# Side-chain swaps in a minibinder against a Bacillales DHHA1 domain-containing protein

The target is a DHHA1 domain-containing protein from Bacillales, possibly just one domain of it, with the sequence: TLGNVLVVYGEGWNTGILGIVASKLVGTYSRPAIVLGIDPVTGIAKGSGRSVDAFHLYQALDKHRDLMTAFGGHPMAAGLTLPAENLTELEAKLQEEASFLSKEDFRPALKREEKINIAD

The starting design is an 89-residue minibinder: SRERFERAFRFFEKLQNRETEDEEKKEFALAMLAILAVEYNLSKSEEELKEFIESRLKKASENYPEYRELFEEFFKVIEKNLKELFRLQ

Computed backbone of the complex, before any changes:
Amino acid sequence: TLGNVLVVYGEGWNTGILGIVASKLVGTYSRPAIVLGIDPVTGIAKGSGRSVDAFHLYQALDKHRDLMTAFGGHPMAAGLTLPAENLTELEAKLQEEASFLSKEDFRPALKREEKINIAD
Amino acid sequence: SRERFERAFRFFEKLQNRETEDEEKKEFALAMLAILAVEYNLSKSEEELKEFIESRLKKASENYPEYRELFEEFFKVIEKNLKELFRLQ
Repeated sequence: TLGNVLVVYGEGWNTGILGIVASKLVGTYSRPAIVLGIDPVTGIAKGSGRSVDAFHLYQALDKHRDLMTAFGGHPMAAGLTLPAENLTELEAKLQEEASFLSKEDFRPALKREEKINIAD
Repeated sequence: SRERFERAFRFFEKLQNRETEDEEKKEFALAMLAILAVEYNLSKSEEELKEFIESRLKKASENYPEYRELFEEFFKVIEKNLKELFRLQ
């Protein structure tokens, strides 16, 4: 089943375009999404996150600052850097932060413009 | 399962990092990689995943007709690698 927050990553993914990709995942799955690229030499993950109105992404990340070497952003959009070994724990903590949400909190209006935004 | 999925990703992996490529194409390629990763873990069969991806690329072709040939090449690469992935099961 699909989690309440998507955390997706890959080695060598182009970190310069992750924000756009995260936005596309939010539009596709109606979930907050964090997308990261892992540098296979250093083991450092660098990523971007986008969220939905019901989930304050910056605040959620701030609670778990100890897992990251850097982060910043806004309630709905964030950038972050962390050791790749911490990704599993960060994902688990973010699922916990989102545990109060129901599927209905994530679903956009069905006739609303998800189709238009998904012109991805 | 991750290793099997990597074969489906090879074309998109190269495209999303190609410095000479149009930014919109690089963004599309990486978005497709991310969607494939999510959908692979959710899909029960090669056919289900193939149908999902084909539908997404067809919709994208309607919205970006200038990229139709590129999207068709992406699907061929995905389809080839998905068959290989499921053959190894």

The site on the target combines a helical surface (L18, I20, V21, K24, L25, T28, Y29), a strand (L6, V8, Y9, G10, E11) and the loop that joins them (G12, W13, N14, I17). Target T1, L2 and E114 also belong to it. The starting binder lays helix 2 across this site, while its Q16 and N17, in helix 1, hydrogen-bond to the backbone of the target loop.

Every structure and outcome here is computed, and none is measured. Each trial makes its swaps in the baseline, the best binder so far, and is compared with it.

## Trial 1: E39→N and Y64→R

With E39→N and Y64→R, the binder is predicted to grip the target far worse. In the baseline, E39 on helix 2 hydrogen-bonds to target Y29 and lies against it, while the binder's loop residue Y64 rests on target A119. The variant has no reliable pose. Asparagine is shorter and uncharged, so it may fail to hold the tyrosine hydroxyl, but the arginine could also be responsible. The starting design remains the baseline.

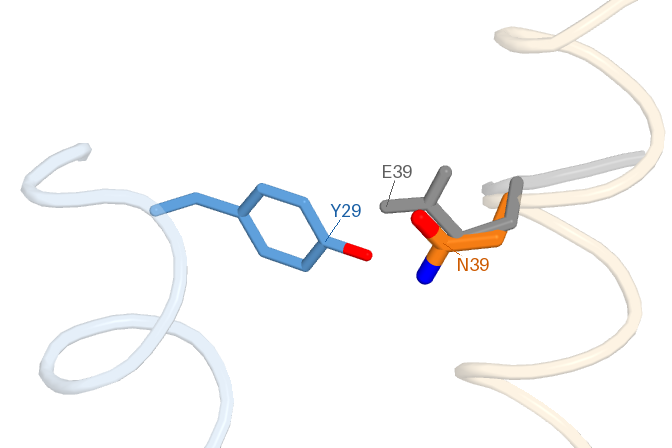
E39→N beside target Y29, with the variant laid onto the earlier pose, the old side chain gray, the new one orange and the target residue blue. Each close-up shows one of several predicted models, with close polar atoms joined by dashes; a bond that most other predictions lack is treated as absent in the text.

## Trial 2: A31→L and V38→I

As a result of A31→L and V38→I, predicted affinity increases. Both sit on helix 2. Binder A31 reaches only target V21, whereas leucine also reaches K24 and L25. Binder V38 touches target Y29, and isoleucine adds V8 and L25. The larger hydrocarbon side chains probably fill spare room over this greasy surface, though their separate contributions are unknown. Both enter the baseline.

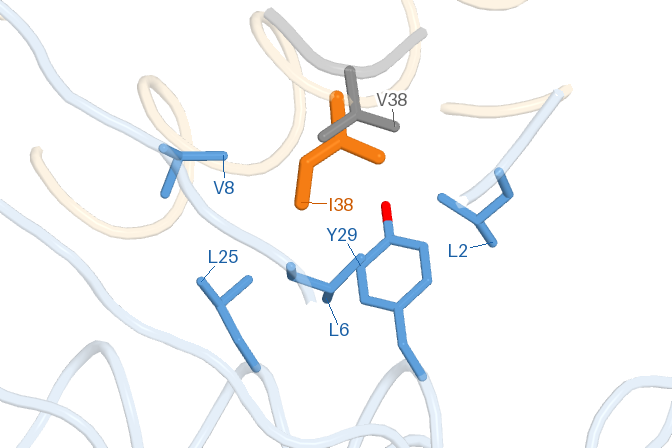
V38→I among target L2, L6, V8, L25 and Y29.

## Trial 3: L70→V and N81→L

Modeling suggests that, upon L70→V and N81→L, the binder loses affinity for the target. Both positions lie in helix 4, and neither keeps a contact with the target before or after, so the contacts do not explain the loss. The swaps are dropped.

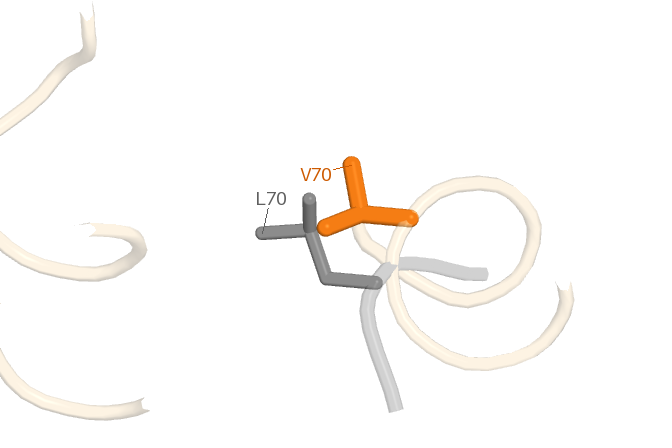
L70→V, with no target residue near enough to draw.

## Trial 4: E39→F and A60→K

The E39→F and A60→K swaps seem to hurt predicted binding badly, and no dependable pose emerges. Phenylalanine cannot reproduce the hydrogen bond from binder E39 to target Y29. Binder A60, in helix 3, has no lasting target contact to lose, although a long lysine there could disturb the binder itself. Neither swap is kept.

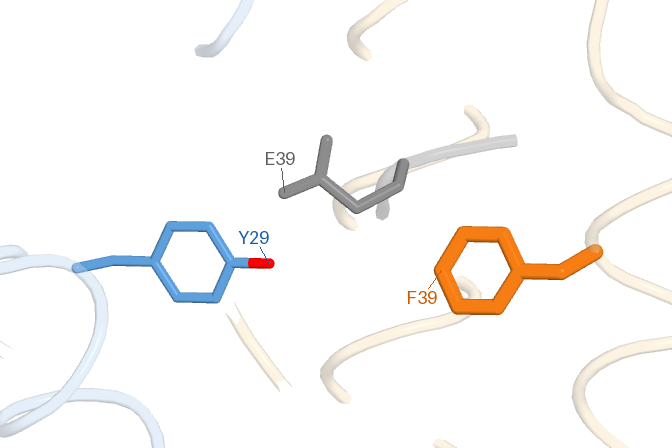
E39→F beside target Y29, with the variant laid onto the earlier pose.

## Trial 5: A34→G and Y64→F

The mutant carrying A34→G and Y64→F is classed by prediction as strongly affinity-reducing. Binder A34, midway along helix 2, nestles against target V8, W13 and L25, while binder Y64 only grazes target K24. The variant cannot be placed with confidence. Glycine removes the methyl group and tends to loosen helices, which makes it a plausible cause, but the loss of the tyrosine hydroxyl is not tested alone. The baseline stands.

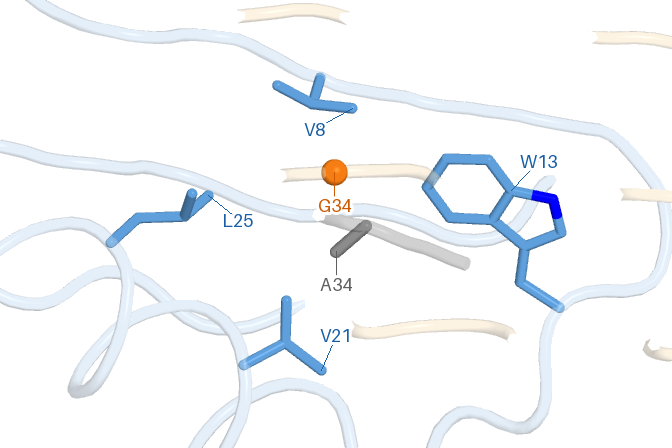
A34→G with target V8, W13, V21 and L25.

## Trial 6: L30→E and E62→T

With L30→E and E62→T, the binder is expected to grip the target much less well. Binder L30 on helix 2 fits against target W13, I17 and V21, whereas binder E62 in helix 3 makes no regular target contact. The variant's pose is uncertain. Burying a carboxylate among nonpolar side chains is costly, so glutamate likely suits this pocket poorly. Both swaps are discarded.

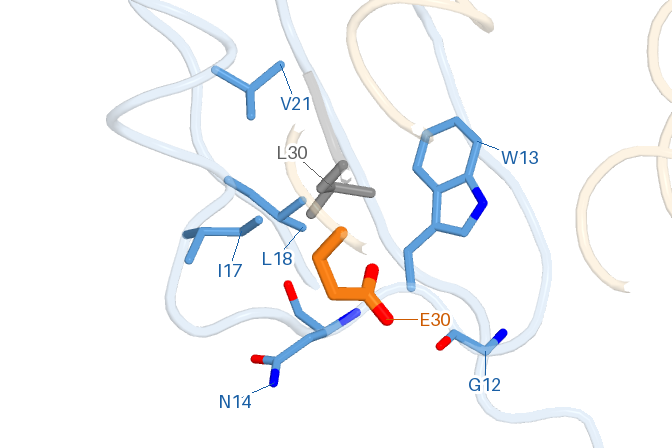
L30→E amid target W13, N14, I17, L18 and V21.

## Trial 7: L33→M

As a result of L33→M, computed affinity increases. This helix 2 position lies against target W13 both before and after. Methionine is unbranched and flexible, and its sulfur interacts well with aromatic rings, so it may fit the tryptophan more closely. The partner residue is unchanged, so a better fit is only an inference. M33 joins the baseline.

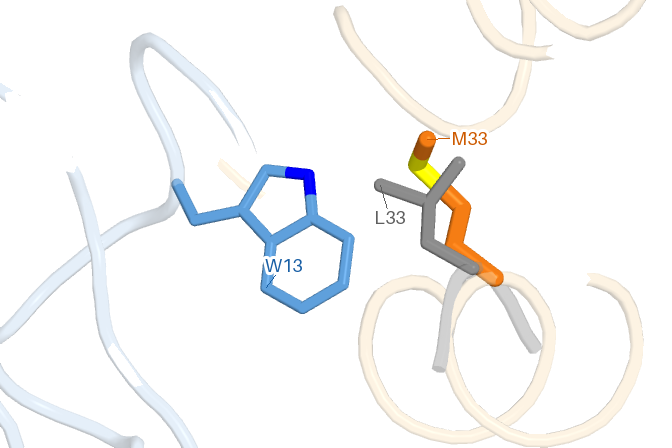
L33→M next to target W13.

## Trial 8: F11→K

Modeling suggests that, upon F11→K, the binder loses much of its affinity for the target. Neither side chain at this helix 1 position holds a target contact. Elsewhere, however, binder R2 stops resting on target Y9, and binder Q16 comes off target W13. The phenylalanine may anchor helix 1 within the binder in a way that charged lysine cannot. F11 stays.

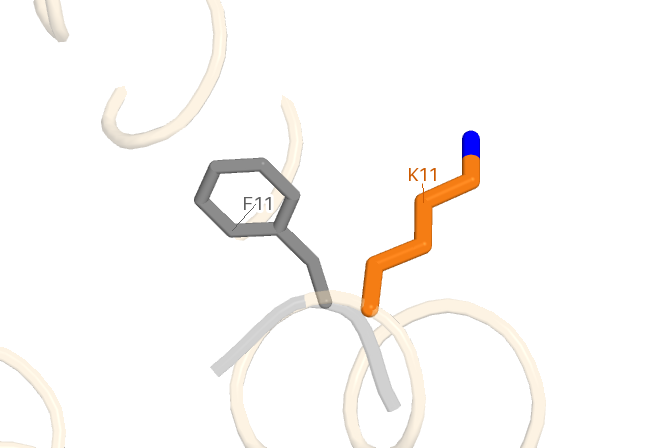
F11→K, with no target residue close enough to show.

## Trial 9: K26→V

The K26→V swap seems to hurt greatly in the prediction. Binder K26 on helix 2 only brushes target N14 and I17, yet the valine variant has no trustworthy pose. Such light contacts do not account for so large a loss. Valine's branched shape is less favorable in a helix, and losing the charge may also matter. K26 is retained.

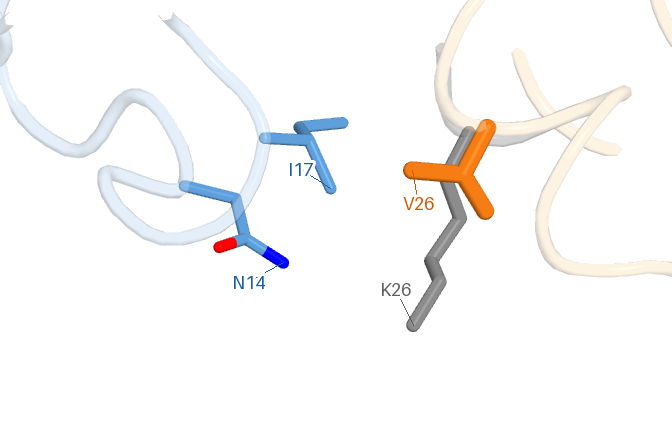
K26→V near target N14 and I17.

## Trial 10: E6→L and L42→A

The mutant with E6→L and L42→A is computed to be affinity-enhancing. In helix 1, binder E6 touches target G10, while the leucine keeps no steady target contact. On helix 2, binder L42 lies against target T1 and L2. Alanine still touches L2 and now makes a backbone-to-backbone hydrogen bond with T1.

Elsewhere, binder F28 gains contact with target K24, binder A34 with target V8, and binder I38 with target L6. A smaller residue at 42 may let helix 2 settle closer, although the leucine at 6 could contribute too. Both swaps are carried forward.

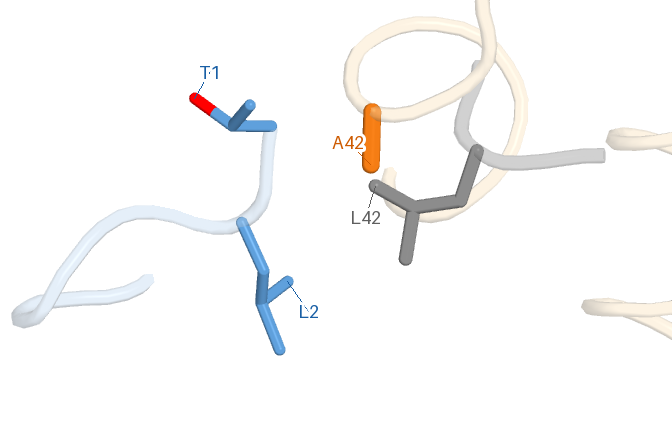
L42→A beside target T1 and L2.

## Trial 11: F28→Y and E39→R

With F28→Y and E39→R, the binder is predicted to grip the target far worse. The pose shifts. Binder position 28, on helix 2, leaves target K24 for N117 and I118, and position 39 trades its hydrogen bond to target Y29 for a salt bridge with target E113.

Binder F52 and R56 also move onto the target's E113–E114 segment. Meanwhile, binder R56 leaves target Y29, and binder R2 and N63 lose hydrogen bonds to the backbone of target Y9 and G27, respectively. The new contacts apparently do not make up for the original seating. The baseline is unchanged.

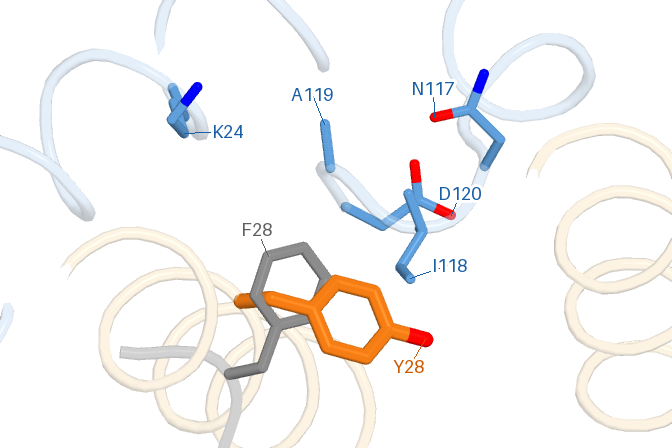
F28→Y with target K24, N117, I118, A119 and D120.

## Trial 12: A42→D and R56→L

As a result of A42→D and R56→L, predicted affinity decreases sharply, and the pose becomes unreliable. In the baseline, A42 sits close against target T1 and L2, and R56 in helix 3 leans on target Y29. Aspartate brings charge next to a leucine and favors helices less than alanine does, while leucine lacks arginine's reach. Either could cause the loss, and both are dropped.

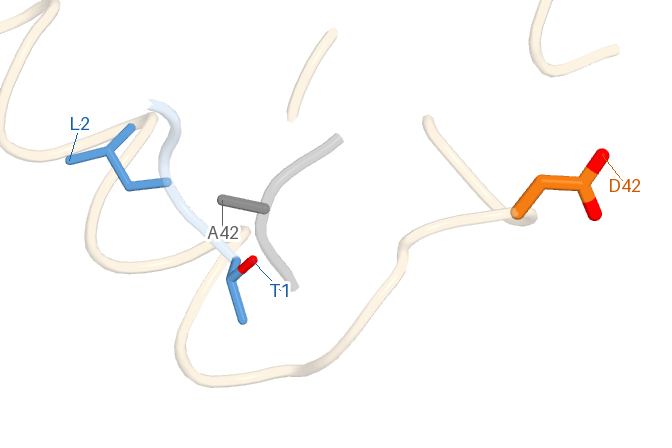
A42→D beside target T1 and L2, with the variant laid onto the earlier pose.

## Trial 13: Q16→M and Y64→W

Modeling suggests that, upon Q16→M and Y64→W, the binder suffers a large loss of affinity. Binder Q16 hydrogen-bonds to the backbone of target G12 and N14 and lies against W13. Methionine has no amide for those bonds and merely skims W13. Binder N17 also loses its hydrogen bond to target G12, and binder R2 lets go of target Y9.

Binder position 64 touches target K24 as either tyrosine or tryptophan, so the contacts point more toward the missing amide. Neither swap goes forward.

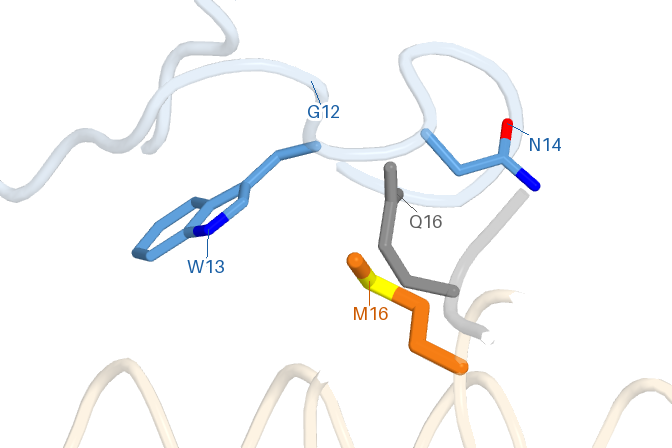
Q16→M at target G12, W13 and N14.

## Trial 14: L30→F and Y64→Q

The L30→F and Y64→Q swaps seem to do great harm to predicted binding, leaving no credible pose. Phenylalanine stays nonpolar but may be too broad and rigid for the space binder L30 fills among target W13, I17 and V21. Together with the glutamate variant, this suggests that both shape and polarity matter there. Glutamine, however, also removes the binder ring that rests on target K24, so the cause is unresolved. The baseline stands.

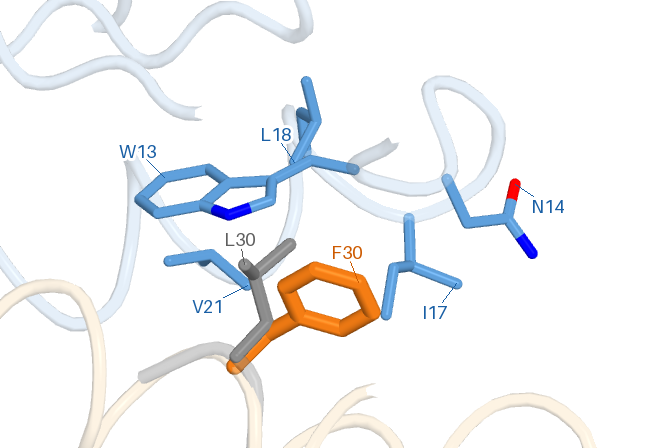
L30→F amid target W13, N14, I17, L18 and V21.

## Trial 15: K76→N and F86→Y

The mutant bearing K76→N and F86→Y is predicted to be affinity-enhancing. Both positions are in helix 4, without steady target contacts in either form. Some contacts elsewhere actually disappear: binder F28 with target K24, binder A34 with target W13, and binder A42 with target L2. The interface offers no explanation for the gain. Both swaps enter the baseline.

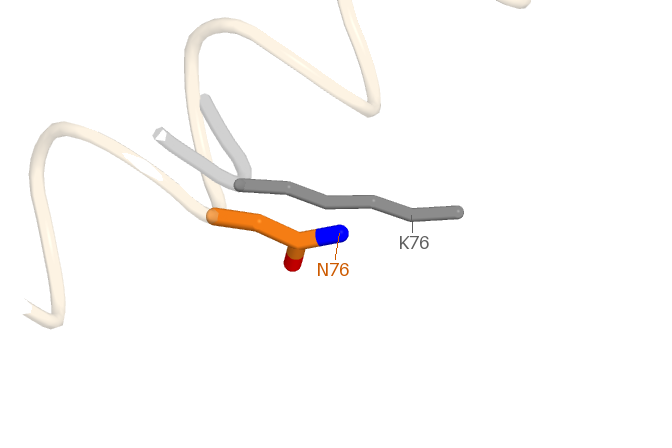
K76→N, with no target residue within drawing range.

## Trial 16: E39→W and K59→E

With E39→W and K59→E, the binder is expected to grip the target far worse. It has no well-defined pose. Tryptophan replaces the carboxylate that hydrogen-bonds to target Y29 with a bulky ring. In helix 3, binder K59 forms a salt bridge with target E114, and glutamate would turn that attraction into repulsion. Each is a plausible cause, and neither swap is kept.

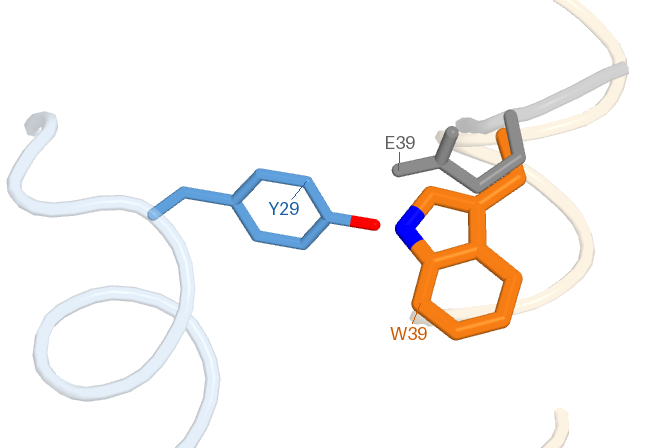
E39→W beside target Y29, with the variant laid onto the earlier pose.

## Trial 17: E27→A and R56→K

As a result of E27→A and R56→K, computed affinity decreases steeply. Binder E27 on helix 2 lies along target I17 and I20, presumably using its methylene groups, while alanine only just reaches target I17 and V21. Binder R56 has a faint contact with target T28 that lysine does not sustain. Both shorter side chains seem to cover less of the target. The swaps are discarded.

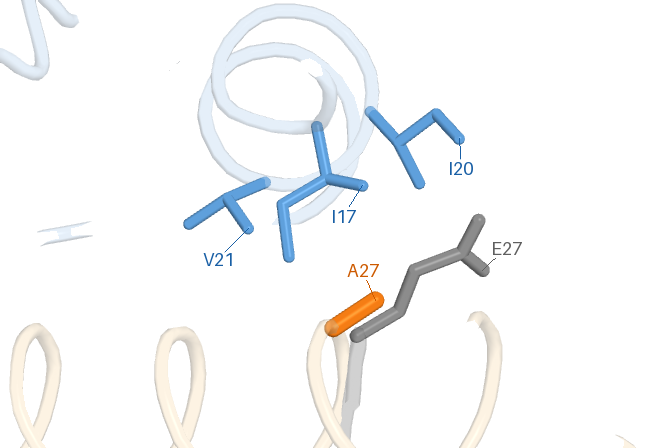
E27→A near target I17, I20 and V21.

## Trial 18: E23→A and A34→T

Modeling suggests that, upon E23→A and A34→T, the binder loses a great deal of affinity. No reliable pose is found. On helix 2, binder E23 only grazes target I17, while binder A34 sits against target V8 and L25. Threonine adds a branch and a hydroxyl in that nonpolar spot. Like glycine, it is also a poorer helix former than alanine, which could explain both results, though each has a companion swap. The baseline is unchanged.

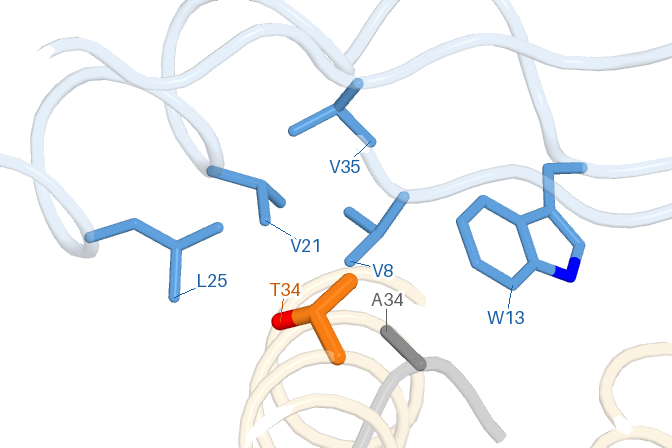
A34→T among target V8, W13, V21, L25 and V35.

## Trial 19: Q16→L and F52→T

The Q16→L and F52→T swaps seem to hurt predicted binding severely. The pose moves, and leucine keeps none of binder Q16's contacts with target G12, W13 and N14. As with methionine, binder N17 also loses its hydrogen bond to target G12, again suggesting that this loop needs a polar partner. In helix 3, threonine gives up binder F52's contact with target Y29, which may add to the loss. Both swaps are dropped.

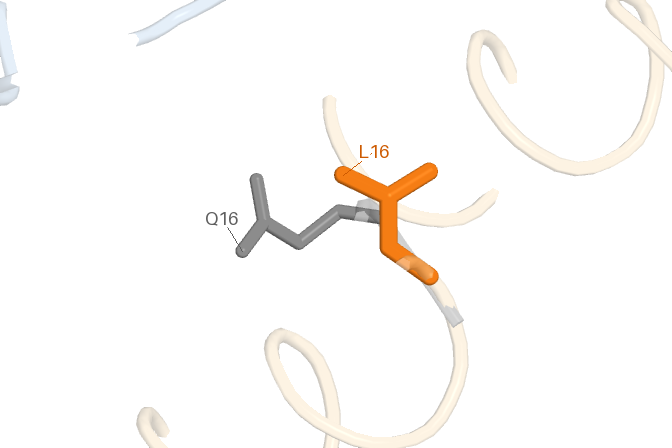
Q16→L, with the old binder laid onto the new pose and no target residue close enough to draw.

## The final design

The best design is the baseline from trial 15, carrying E6→L, A31→L, L33→M, V38→I, L42→A, K76→N and F86→Y. It is predicted to bind far better than the starting design, and its modeled interface is confident.

Its sequence is: SRERFLRAFRFFEKLQNRETEDEEKKEFALLMMAILAIEYNASKSEEELKEFIESRLKKASENYPEYRELFEEFFNVIEKNLKELYRLQ

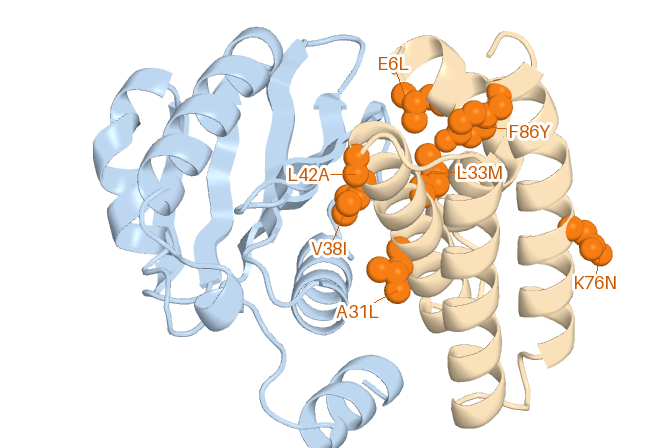
The whole final complex, with the target pale blue, the binder pale orange and the side chains that differ from the start as orange spheres.

## What this target wants from a binder

The predictions favor a helix with well-fitted nonpolar side chains over the target's hydrophobic patch. Binder L30 meets target W13, I17 and V21; binder L31 meets target V21, K24 and L25; and binder I38 meets target L6, L25 and Y29. Methionine is favored over leucine at binder position 33, against target W13, and alanine at 34, against target V8 and L25. Alanine also appears to suit position 42, and the longer glutamate position 27, along target I17 and I20.

Around this patch, the predictions favor specific polar partners. Binder Q16 and N17 offer amides to the target loop's backbone, binder K59 pairs with target E114, and binder E39 hydrogen-bonds to target Y29, which binder F52 also touches. Binder R2 rests on target Y9, while binder E3 remains near the like-charged target E11, a possible repulsion that no trial tests.

The predictions disfavor charge or a ring at binder position 30, glycine or threonine at 34, nonpolar residues at 16, and aspartate at 42. Every variant that replaces binder E39, R56 or Y64 also fares far worse. All of those come from paired swaps, so the individual preferences are inferences. F11→K and K26→V are each strongly unfavorable alone, showing that binder residues with little or no target contact can still matter greatly to predicted binding.